# A nanobody against the ribonuclease P protein

The site on this target, the protein component of ribonuclease P from a gammaproteobacterium, posed a mixed chemical problem. Hydrophobic side chains lay beside a polar strand and several lysines, so a partner had to cover a greasy surface while compensating the polar groups it took out of water.

Target sequence: MKIPALVGKKDFDNVFKNSDTSFSSGPFVVILKKNEISSARTGIIIQKKFVKLAVNRNYIKRKFREIIMRSKLNSYDAILMVKNKIEEFDKLKIKKNFIDLESKIEKI

Starting nanobody: EVQLVESGGGVVQPGGSLRLSCVASRITDSLDFMAWYRQTPGNQRDWLATIFPGGSTRYADSVKGRFTVSRDNAKNTVYLQMNSLRPEDTALYYCRDFADDYWGQGTLVTVSS

Computed backbone of the complex, before any changes:
Amino acid sequence: MKIPALVGKKDFDNVFKNSDTSFSSGPFVVILKKNEISSARTGIIIQKKFVKLAVNRNYIKRKFREIIMRSKLNSYDAILMVKNKIEEFDKLKIKKNFIDLESKIEKI
Amino acid sequence: EVQLVESGGGVVQPGGSLRLSCVASRITDSLDFMAWYRQTPGNQRDWLATIFPGGSTRYADSVKGRFTVSRDNAKNTVYLQMNSLRPEDTALYYCRDFADDYWGQGTLVTVSS
């Protein structure tokens, strides 16, 4: 079960250009833009210098897609960005950040 | 109350230059993930440029090559250097912080022939 991804520079730029809202929890920023299709789409930006190991980057990607899939944001383009280096990849702390993000999404 | 303050706007002749500043009002606020926009009366807000965490930048085609966004972490300030200004660059210019979704009040740039 997969949520479609944002594809290409144009789709990402449109979110930055026309974003309705954004918020953060710890090192994670979520940027939302209402789209004109009846489907959520996800974009994920994680620089290697901020999250070095691919397994950890994939963990973050999975967690973000999971909270969007559970959400009522079925007409939104949603980008997750990591904004600073995660020095110690602690899954408990990361899970707490994603619970916080999910709570903020529910208020949309 | 106001979390971001833009400055540096003013009146300039076509071909001129201006440097806009965006300063966070509290020391704990980080300007890691910022964008600049502009708006003219009666029109939608136009995205101009984004500076991403880690320092990479992205620009709208309309300003690429003329505008440069940069960050001074010591001053917690993001800049928009605007060169080769044209009358169509006349607008109210805003900065936006994506982490907390704050906007400034705007600084007016007028390019008059």
């Amino acid at each position: 079960m997969k949520i479609p991804a944002l594809v290409g520079k144009k789709d990402f730029d449109n979110v930055f250009k026309n974003s309705d809202t954004s918020f953060s929890s710890g090192p994670f920023v979520v940027i939302l833009k209402k789209n004109e299709i009846s489907s959520a789409r996800t974009g994920i930006i994680i620089q290697k210098k901020f999250v070095k190991l691919a397994v950890n980057r994939n963990y973050i990607k999975r967690k973000f897609r999971e909270i969007i899939m559970r959400s009522k944001l079925n007409s939104y383009d949603a980008i997750l960005m990591v904004k600073n280096k995660i020095e110690e990849f602690d899954k408990l702390k990361i899970k707490k950040n994603f619970i916080d993000l999910e709570s903020k999404i529910e208020k949309i | 109350e106001v979390q971001l303050v833009e400055s540096g706007g003013g009146v300039v002749q076509p071909g001129g230059s201006l440097r806009l500043s965006c300063v966070a009002s509290r020391i704990t606020d980080s300007l890691d993930f910022m964008a600049w926009y502009r708006q003219t009366p009666g029109n939608q807000r136009d995205w101009l440029a984004t500076i991403f965490p880690g320092g990479s930048t992205r620009y709208a085609d309309s300003v690429k090559g003329r505008f440069t966004v940069s960050r001074d972490n010591a001053k917690n300030t993001v800049y928009l250097q605007m060169n080769s200004l044209r009358p169509e660059d006349t607008a109210l210019y805003y900065c936006r912080d994506f982490a907390d979704d704050y906007w400034g009040q705007g600084t007016l740039v007028t390019v008059s022939s």

Every structure and binding outcome here was computed, and none was measured. Numbering runs sequentially along each chain, and residues belong to the binder unless assigned to the target.

At the start, F33 in CDR1 and F52 in CDR2 covered target F16 and M81, while CDR3 ran along target T21 to S24.

## Mutant 1

Carrying F52->L/R58->S/A99->G, the modelled complex appeared less stable than the starting one. L52 still met target F16 and M81, but S58 offered target D13 a hydrogen bond in place of a salt bridge, and G99 no longer reached target K83. No single loss could be blamed, and the starting sequence remained the working design.

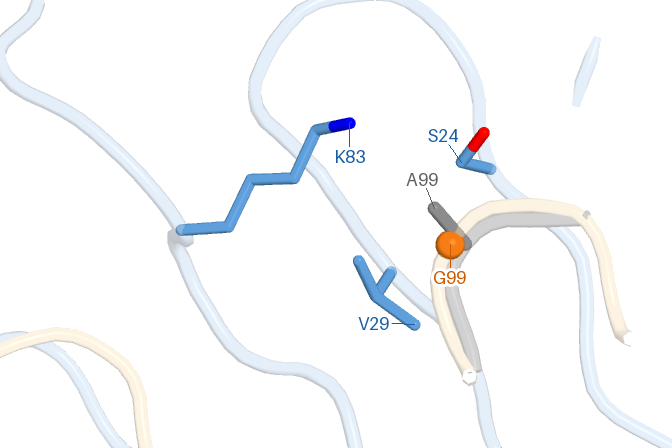
A99->G beside target S24, V29 and K83, with the old side chain gray, the new orange and the target blue. Each close-up shows one of several predicted models, with close polar atoms joined by dashes; a bond that most other predictions lack is treated as absent in the text.

## Mutant 2

With D100->E/D101->N in CDR3, predicted binding went up. Position 100 only grazed the target in either form. N101 kept a hydrogen bond to target S22 and gained one to the backbone of target D20. An amide can donate to a carbonyl where a carboxylate cannot, which may have helped. Both substitutions entered the working design.

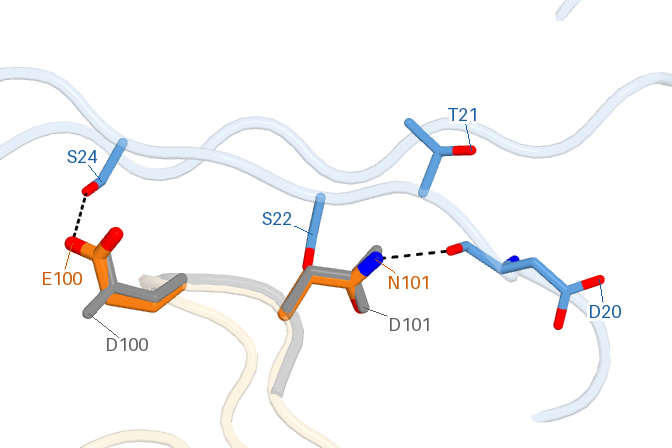
D100->E/D101->N beside target D20, T21, S22 and S24.

## Mutant 3

When R96->N/N101->S was introduced, predicted affinity fell sharply. R96 and N101 had hydrogen-bonded to the target backbone at S19 and D20, respectively. Shorter side chains might not span those gaps, but the mutant could not be placed reliably on the target.

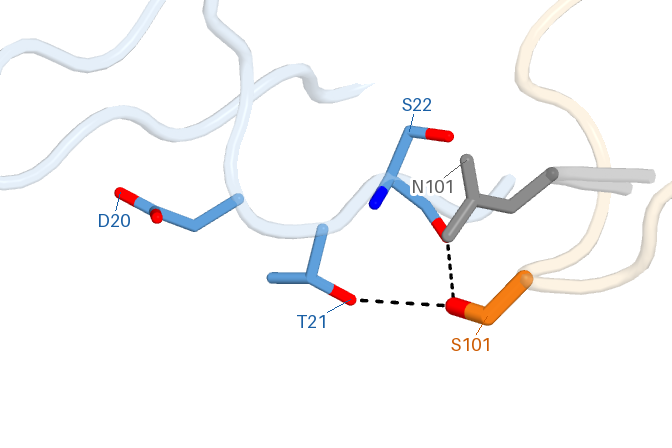
N101->S beside target D20, T21 and S22.

## Mutant 4

Swapped into the working design, D32->Y/F52->R severely impaired computed binding. Y32 lay against target K83 and N84, but R52 abandoned target F16 and M81 and only brushed target I45. A charged group was probably a poor replacement on that nonpolar patch.

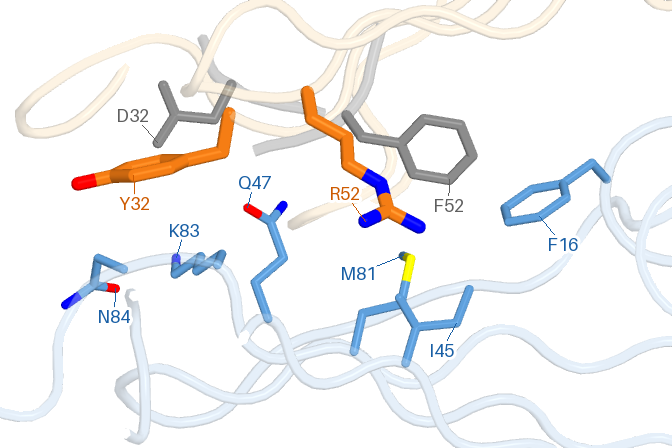
D32->Y/F52->R near target F16, M81, K83 and N84.

## Mutant 5

After F52->L/R58->Y/A99->G, the binder showed a large loss in predicted affinity. Y58 gave up the salt bridge to target D13 and scarcely reached target I45, while L52 and F33 both left target F16. G99 kept its backbone bonds, and D32 gained a salt bridge to target K83, apparently too little compensation.

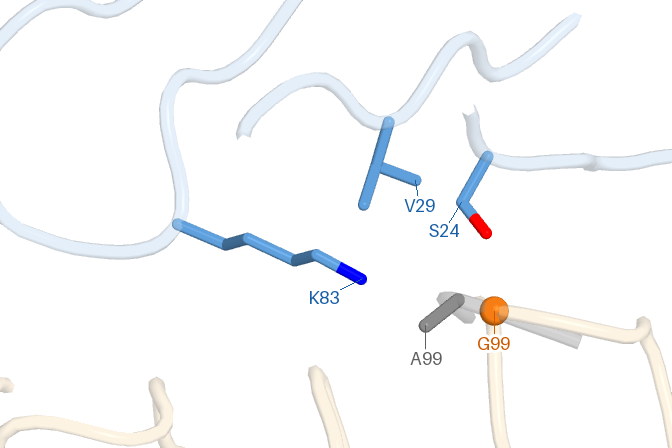
A99->G beside target S24, V29 and K83.

## Mutant 6

D29->K/F33->D/R58->L was predicted to leave the binder holding far less tightly. No dependable pose emerged. D29 had made no steady contact, whereas F33 had covered target F16, V29, I31 and M81, where a carboxylate would be costly to bury. Leucine also could not replace the salt bridge of R58.

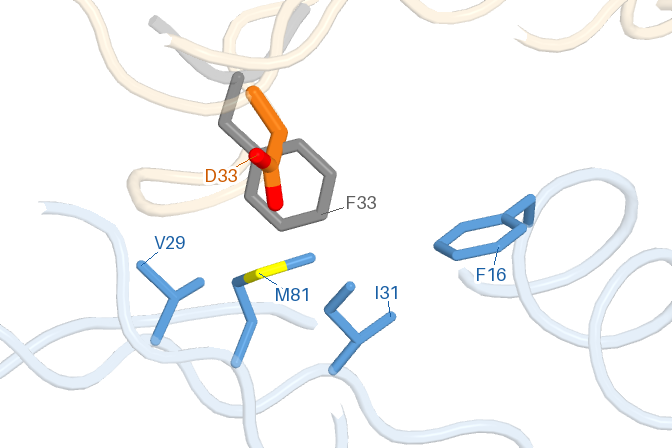
F33->D laid onto the earlier pose, near target F16, V29, I31 and M81.

## Mutant 7

With F52->L/P53->F, the modelled complex appeared much less stable. F53 retained proline's contacts with target Q47, F50 and K83 but lost target M81, and L52 merely skimmed the surface. The added ring may have kept CDR2 from seating closely.

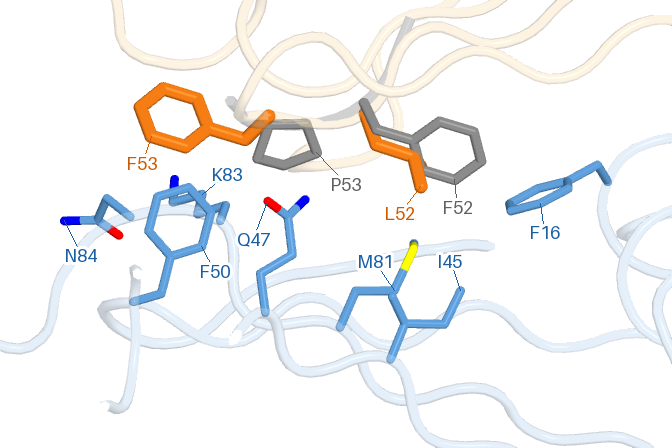
F52->L/P53->F near target F16, Q47, F50, M81 and K83.

## Mutant 8

Once R58->Y/A99->G was made, predicted binding went up. Position 58 surrendered its salt bridge but escaped the like charge of target K9, and the tyrosine settled on target F16 and I45. G99 kept its backbone bonds to target S24, D32 paired with target K83, and F52 shifted to target Q47, F50 and K83.

This became the working design. Mutant 5 differed only in having L52, which isolated that leucine as harmful in this setting.

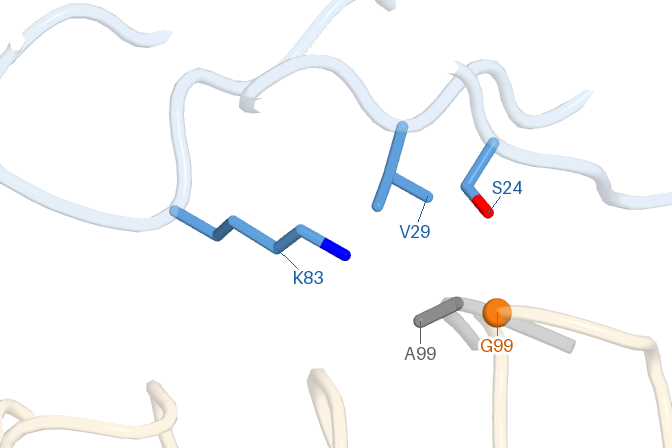
A99->G beside target S24, V29 and K83.

## Mutant 9

When F52->D/N101->E was put in, predicted affinity fell steeply. The binding geometry was unresolved. Plausibly, aspartate could not replace a ring resting on target F50, and glutamate brought negative charge toward target D20 while removing a hydrogen-bond donor.

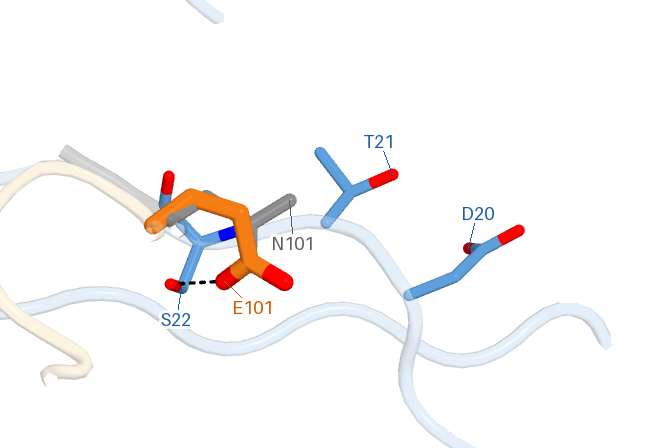
N101->E beside target D20, T21 and S22.

## Mutant 10

In the working design, P53->V/S56->K greatly impaired modelled binding. Position 53 moved from target K83 to target F50. S56 had hydrogen-bonded to target Q47 and K49, but K56 found no lasting partner, perhaps because the target lysine repelled it.

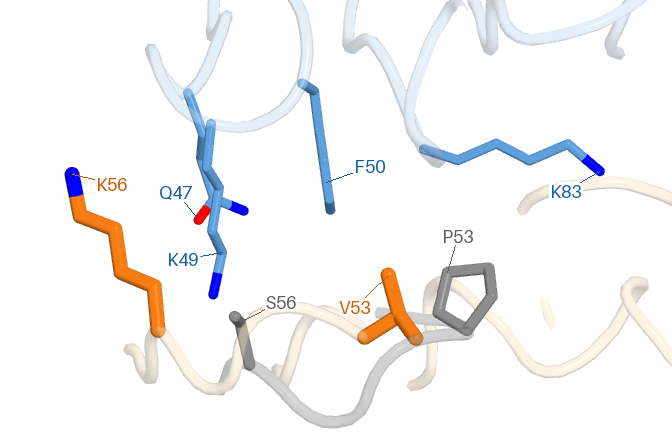
P53->V/S56->K near target Q47, K49, F50 and K83.

## Mutant 11

After D97->F/G99->F, a large loss in affinity was predicted. D97 had been marginal to the interface, but the backbone of G99 had bonded to target S24. Two new rings may have crowded this pairing, although no trustworthy pose was available to show it.

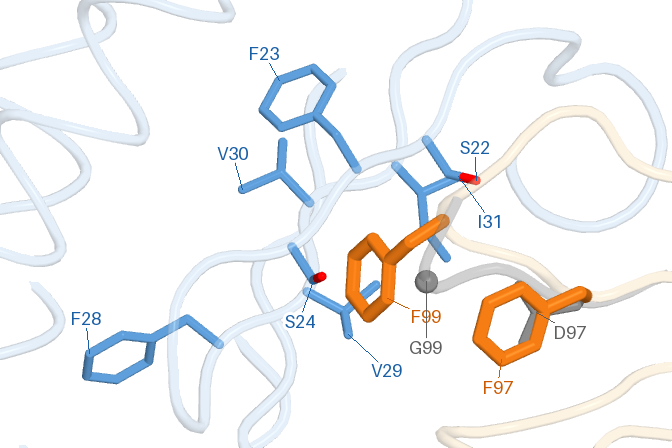
D97->F/G99->F laid onto the earlier pose, near target S22, F23, S24 and V29.

## Mutant 12

F52->L/Y58->S was expected to leave the binder attached less tightly. L52 met target F16 and M81, and S58 hydrogen-bonded to target K9 and D13. These contacts apparently did not repay the loss of the tyrosine's packing and of the salt bridge from D32 to target K83.

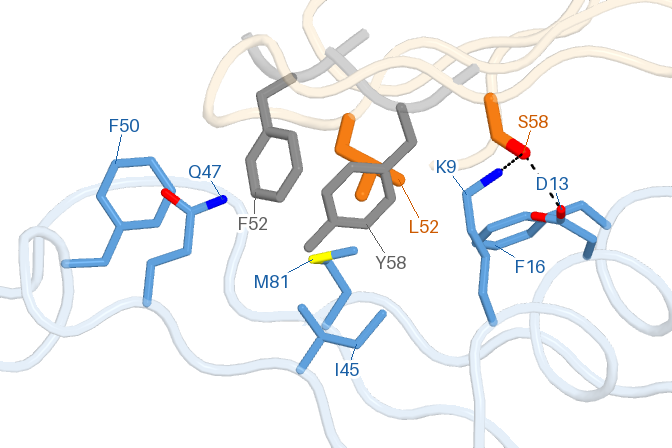
F52->L/Y58->S near target K9, D13, F16, I45 and M81.

## Mutant 13

Carrying S30->I/F33->V/F52->L, the modelled complex appeared more stable. I30 made no steady contact, V33 rested on target V29 and K83, and L52 lay against target M81 and K83. Every earlier L52 mutant had retained F33 and lost ground, so the two smaller side chains may have fitted better together. The contacts did not establish this, and all three substitutions were carried forward.

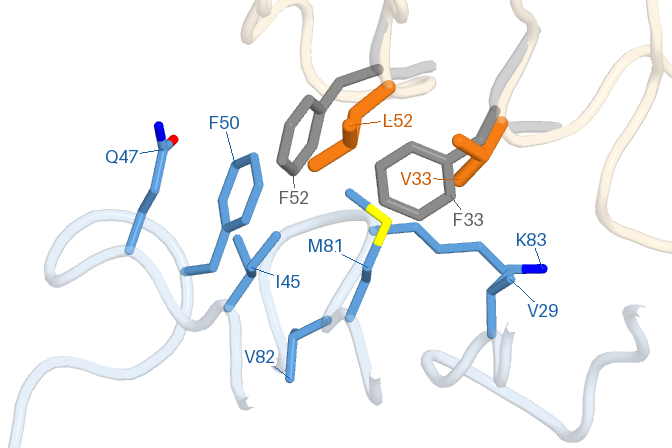
F33->V/F52->L near target V29, F50, M81 and K83.

## Mutant 14

With F98->Y/G99->N, predicted binding went down sharply. Y98 preserved the phenylalanine's contacts, but N99 lost the backbone hydrogen bonds to target S24, and T50 left target F16. The close approach to the strand may have left little room for asparagine.

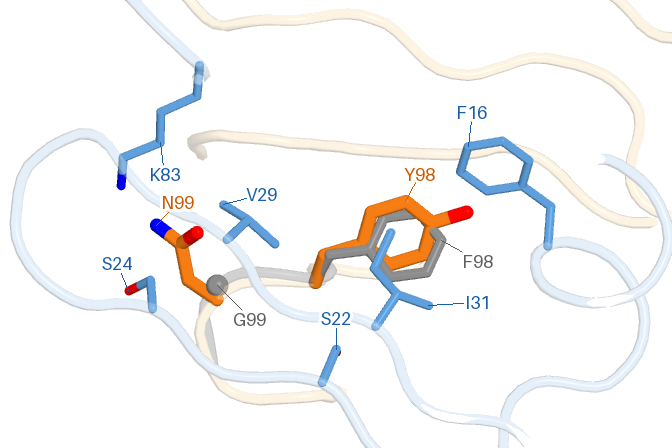
F98->Y/G99->N near target F16, S22, S24 and I31.

## Mutant 15

When G54->K/F98->Y was introduced, computed affinity fell. K54 lost glycine's backbone bond to target K83, possibly because the loop needed glycine's conformational freedom. Y98 again kept its contacts while T50 lost target F16, so the added hydroxyl could not be assumed harmless.

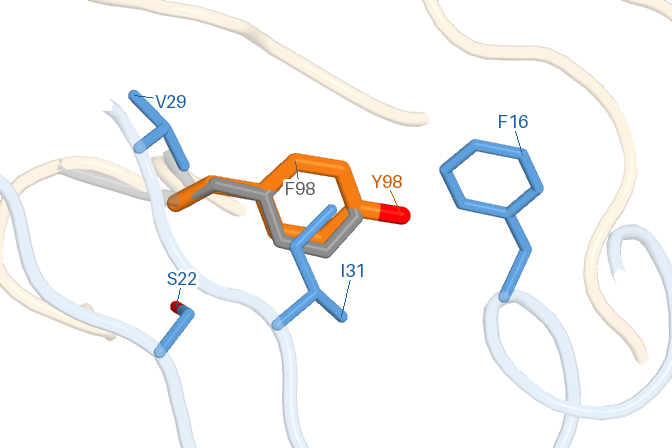
F98->Y near target F16, S22, V29 and I31.

## Mutant 16

Swapped in, V33->I/S56->I left predicted binding about the same. I33 additionally reached target M81, while I56 exchanged a hydrogen bond to target Q47 for packing against target Q47, K49 and F50. Gains and losses may have cancelled, and the working design kept V33 and S56.

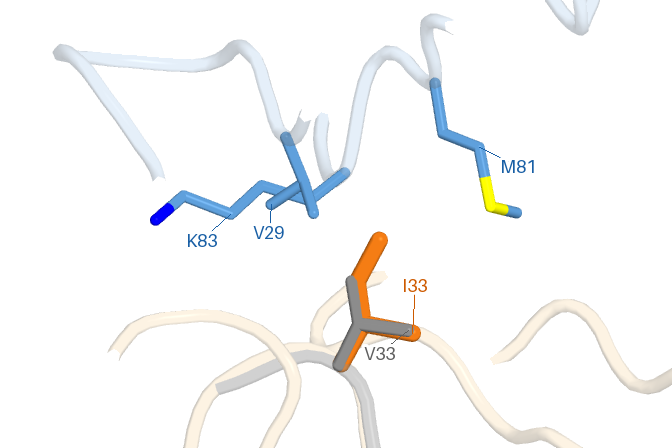
V33->I beside target V29, M81 and K83.

## Mutant 17

After D32->E/S56->I/R96->N, the binder showed a large loss in predicted affinity. It had no reliable pose. I56 had been tolerated alongside I33, so suspicion fell on lengthening the acid paired with target K83 or removing the arginine bonded to target S19. Mutant 3 had also carried N96, but neither isolated it.

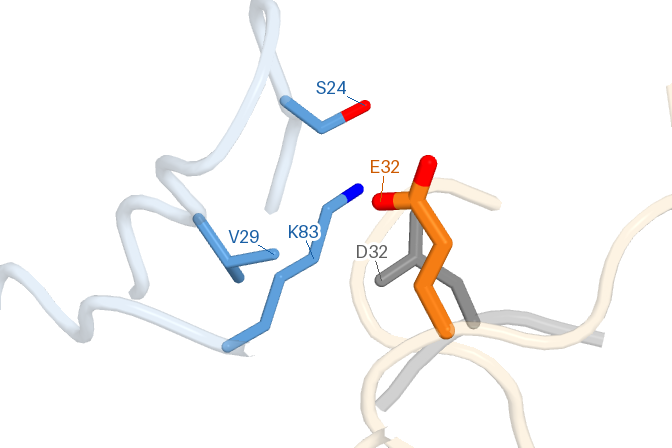
D32->E laid onto the earlier pose, near target S24, V29 and K83.

## Mutant 18

I30->G/D32->S/E100->D was predicted to leave binding less tight. Positions 30 and 100 made little or no contact in either form. S32 forfeited the salt bridge to target K83, and V33 slipped from target V29 and K83 to target M81, suggesting that the charge pair had helped position CDR1.

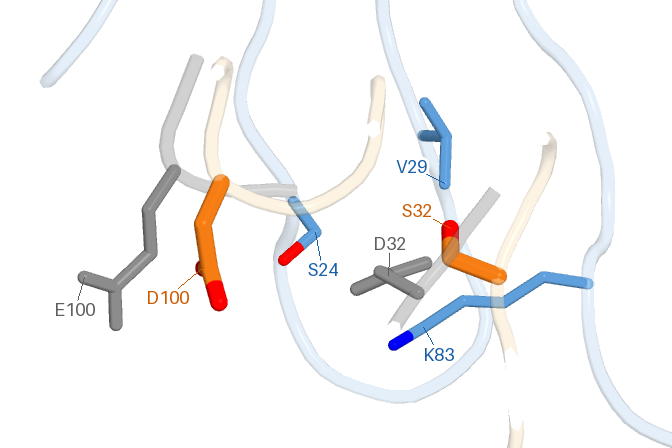
D32->S/E100->D near target S24, V29 and K83.

## Mutant 19

With S56->R/N101->L, the modelled complex appeared far less stable. Its geometry was uncertain, but leucine could not reproduce asparagine's hydrogen bonds to target D20 and S22. Arginine also replaced a small partner of target Q47 with a bulky cation facing a lysine-rich surface.

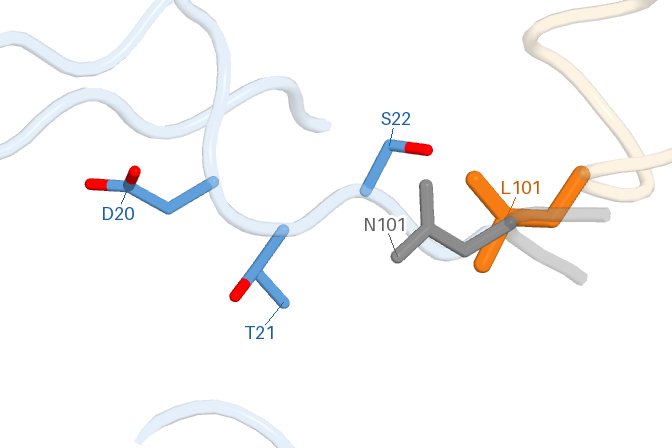
N101->L beside target D20, T21 and S22.

## What the target wants from a binder

The best design was mutant 13, predicted to bind far better than the start. It carried S30->I/F33->V/F52->L/R58->Y/A99->G/D100->E/D101->N.

Final sequence: EVQLVESGGGVVQPGGSLRLSCVASRITDILDVMAWYRQTPGNQRDWLATILPGGSTYYADSVKGRFTVSRDNAKNTVYLQMNSLRPEDTALYYCRDFGENYWGQGTLVTVSS

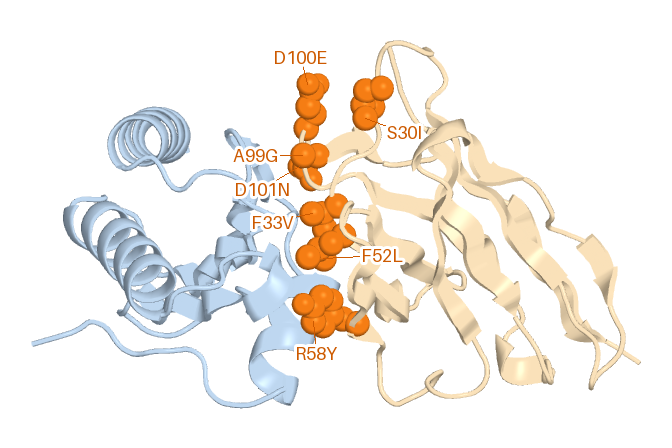
The final complex, with the target pale blue, the binder pale orange and side chains differing from the start as orange spheres.

Along the target's polar strand, the predictions favored a closely paired CDR3: a very small residue at 99 opposite target S24, an amide at 101, and R96 reaching the backbone of target S19. They favored nonpolar cover for the hydrophobic patch, with F98, Y37 and W47 around target F16, and V33 and L52 together over target V29 and M81. Leucine at 52 appeared in an improved design only alongside V33 and I30.

At the rim, they favored D32 paired with target K83, P53 and G54 against the same lysine, and Y58 with serine, or possibly isoleucine, at 56 near target Q47. They disfavored mutants with charge at 33 or 52, cations at 54 or 56, larger residues at 99, a shortened side chain at 96, or glutamate, leucine or serine at 101. Because the substitutions came in groups, most of these preferences remained inferences about combinations.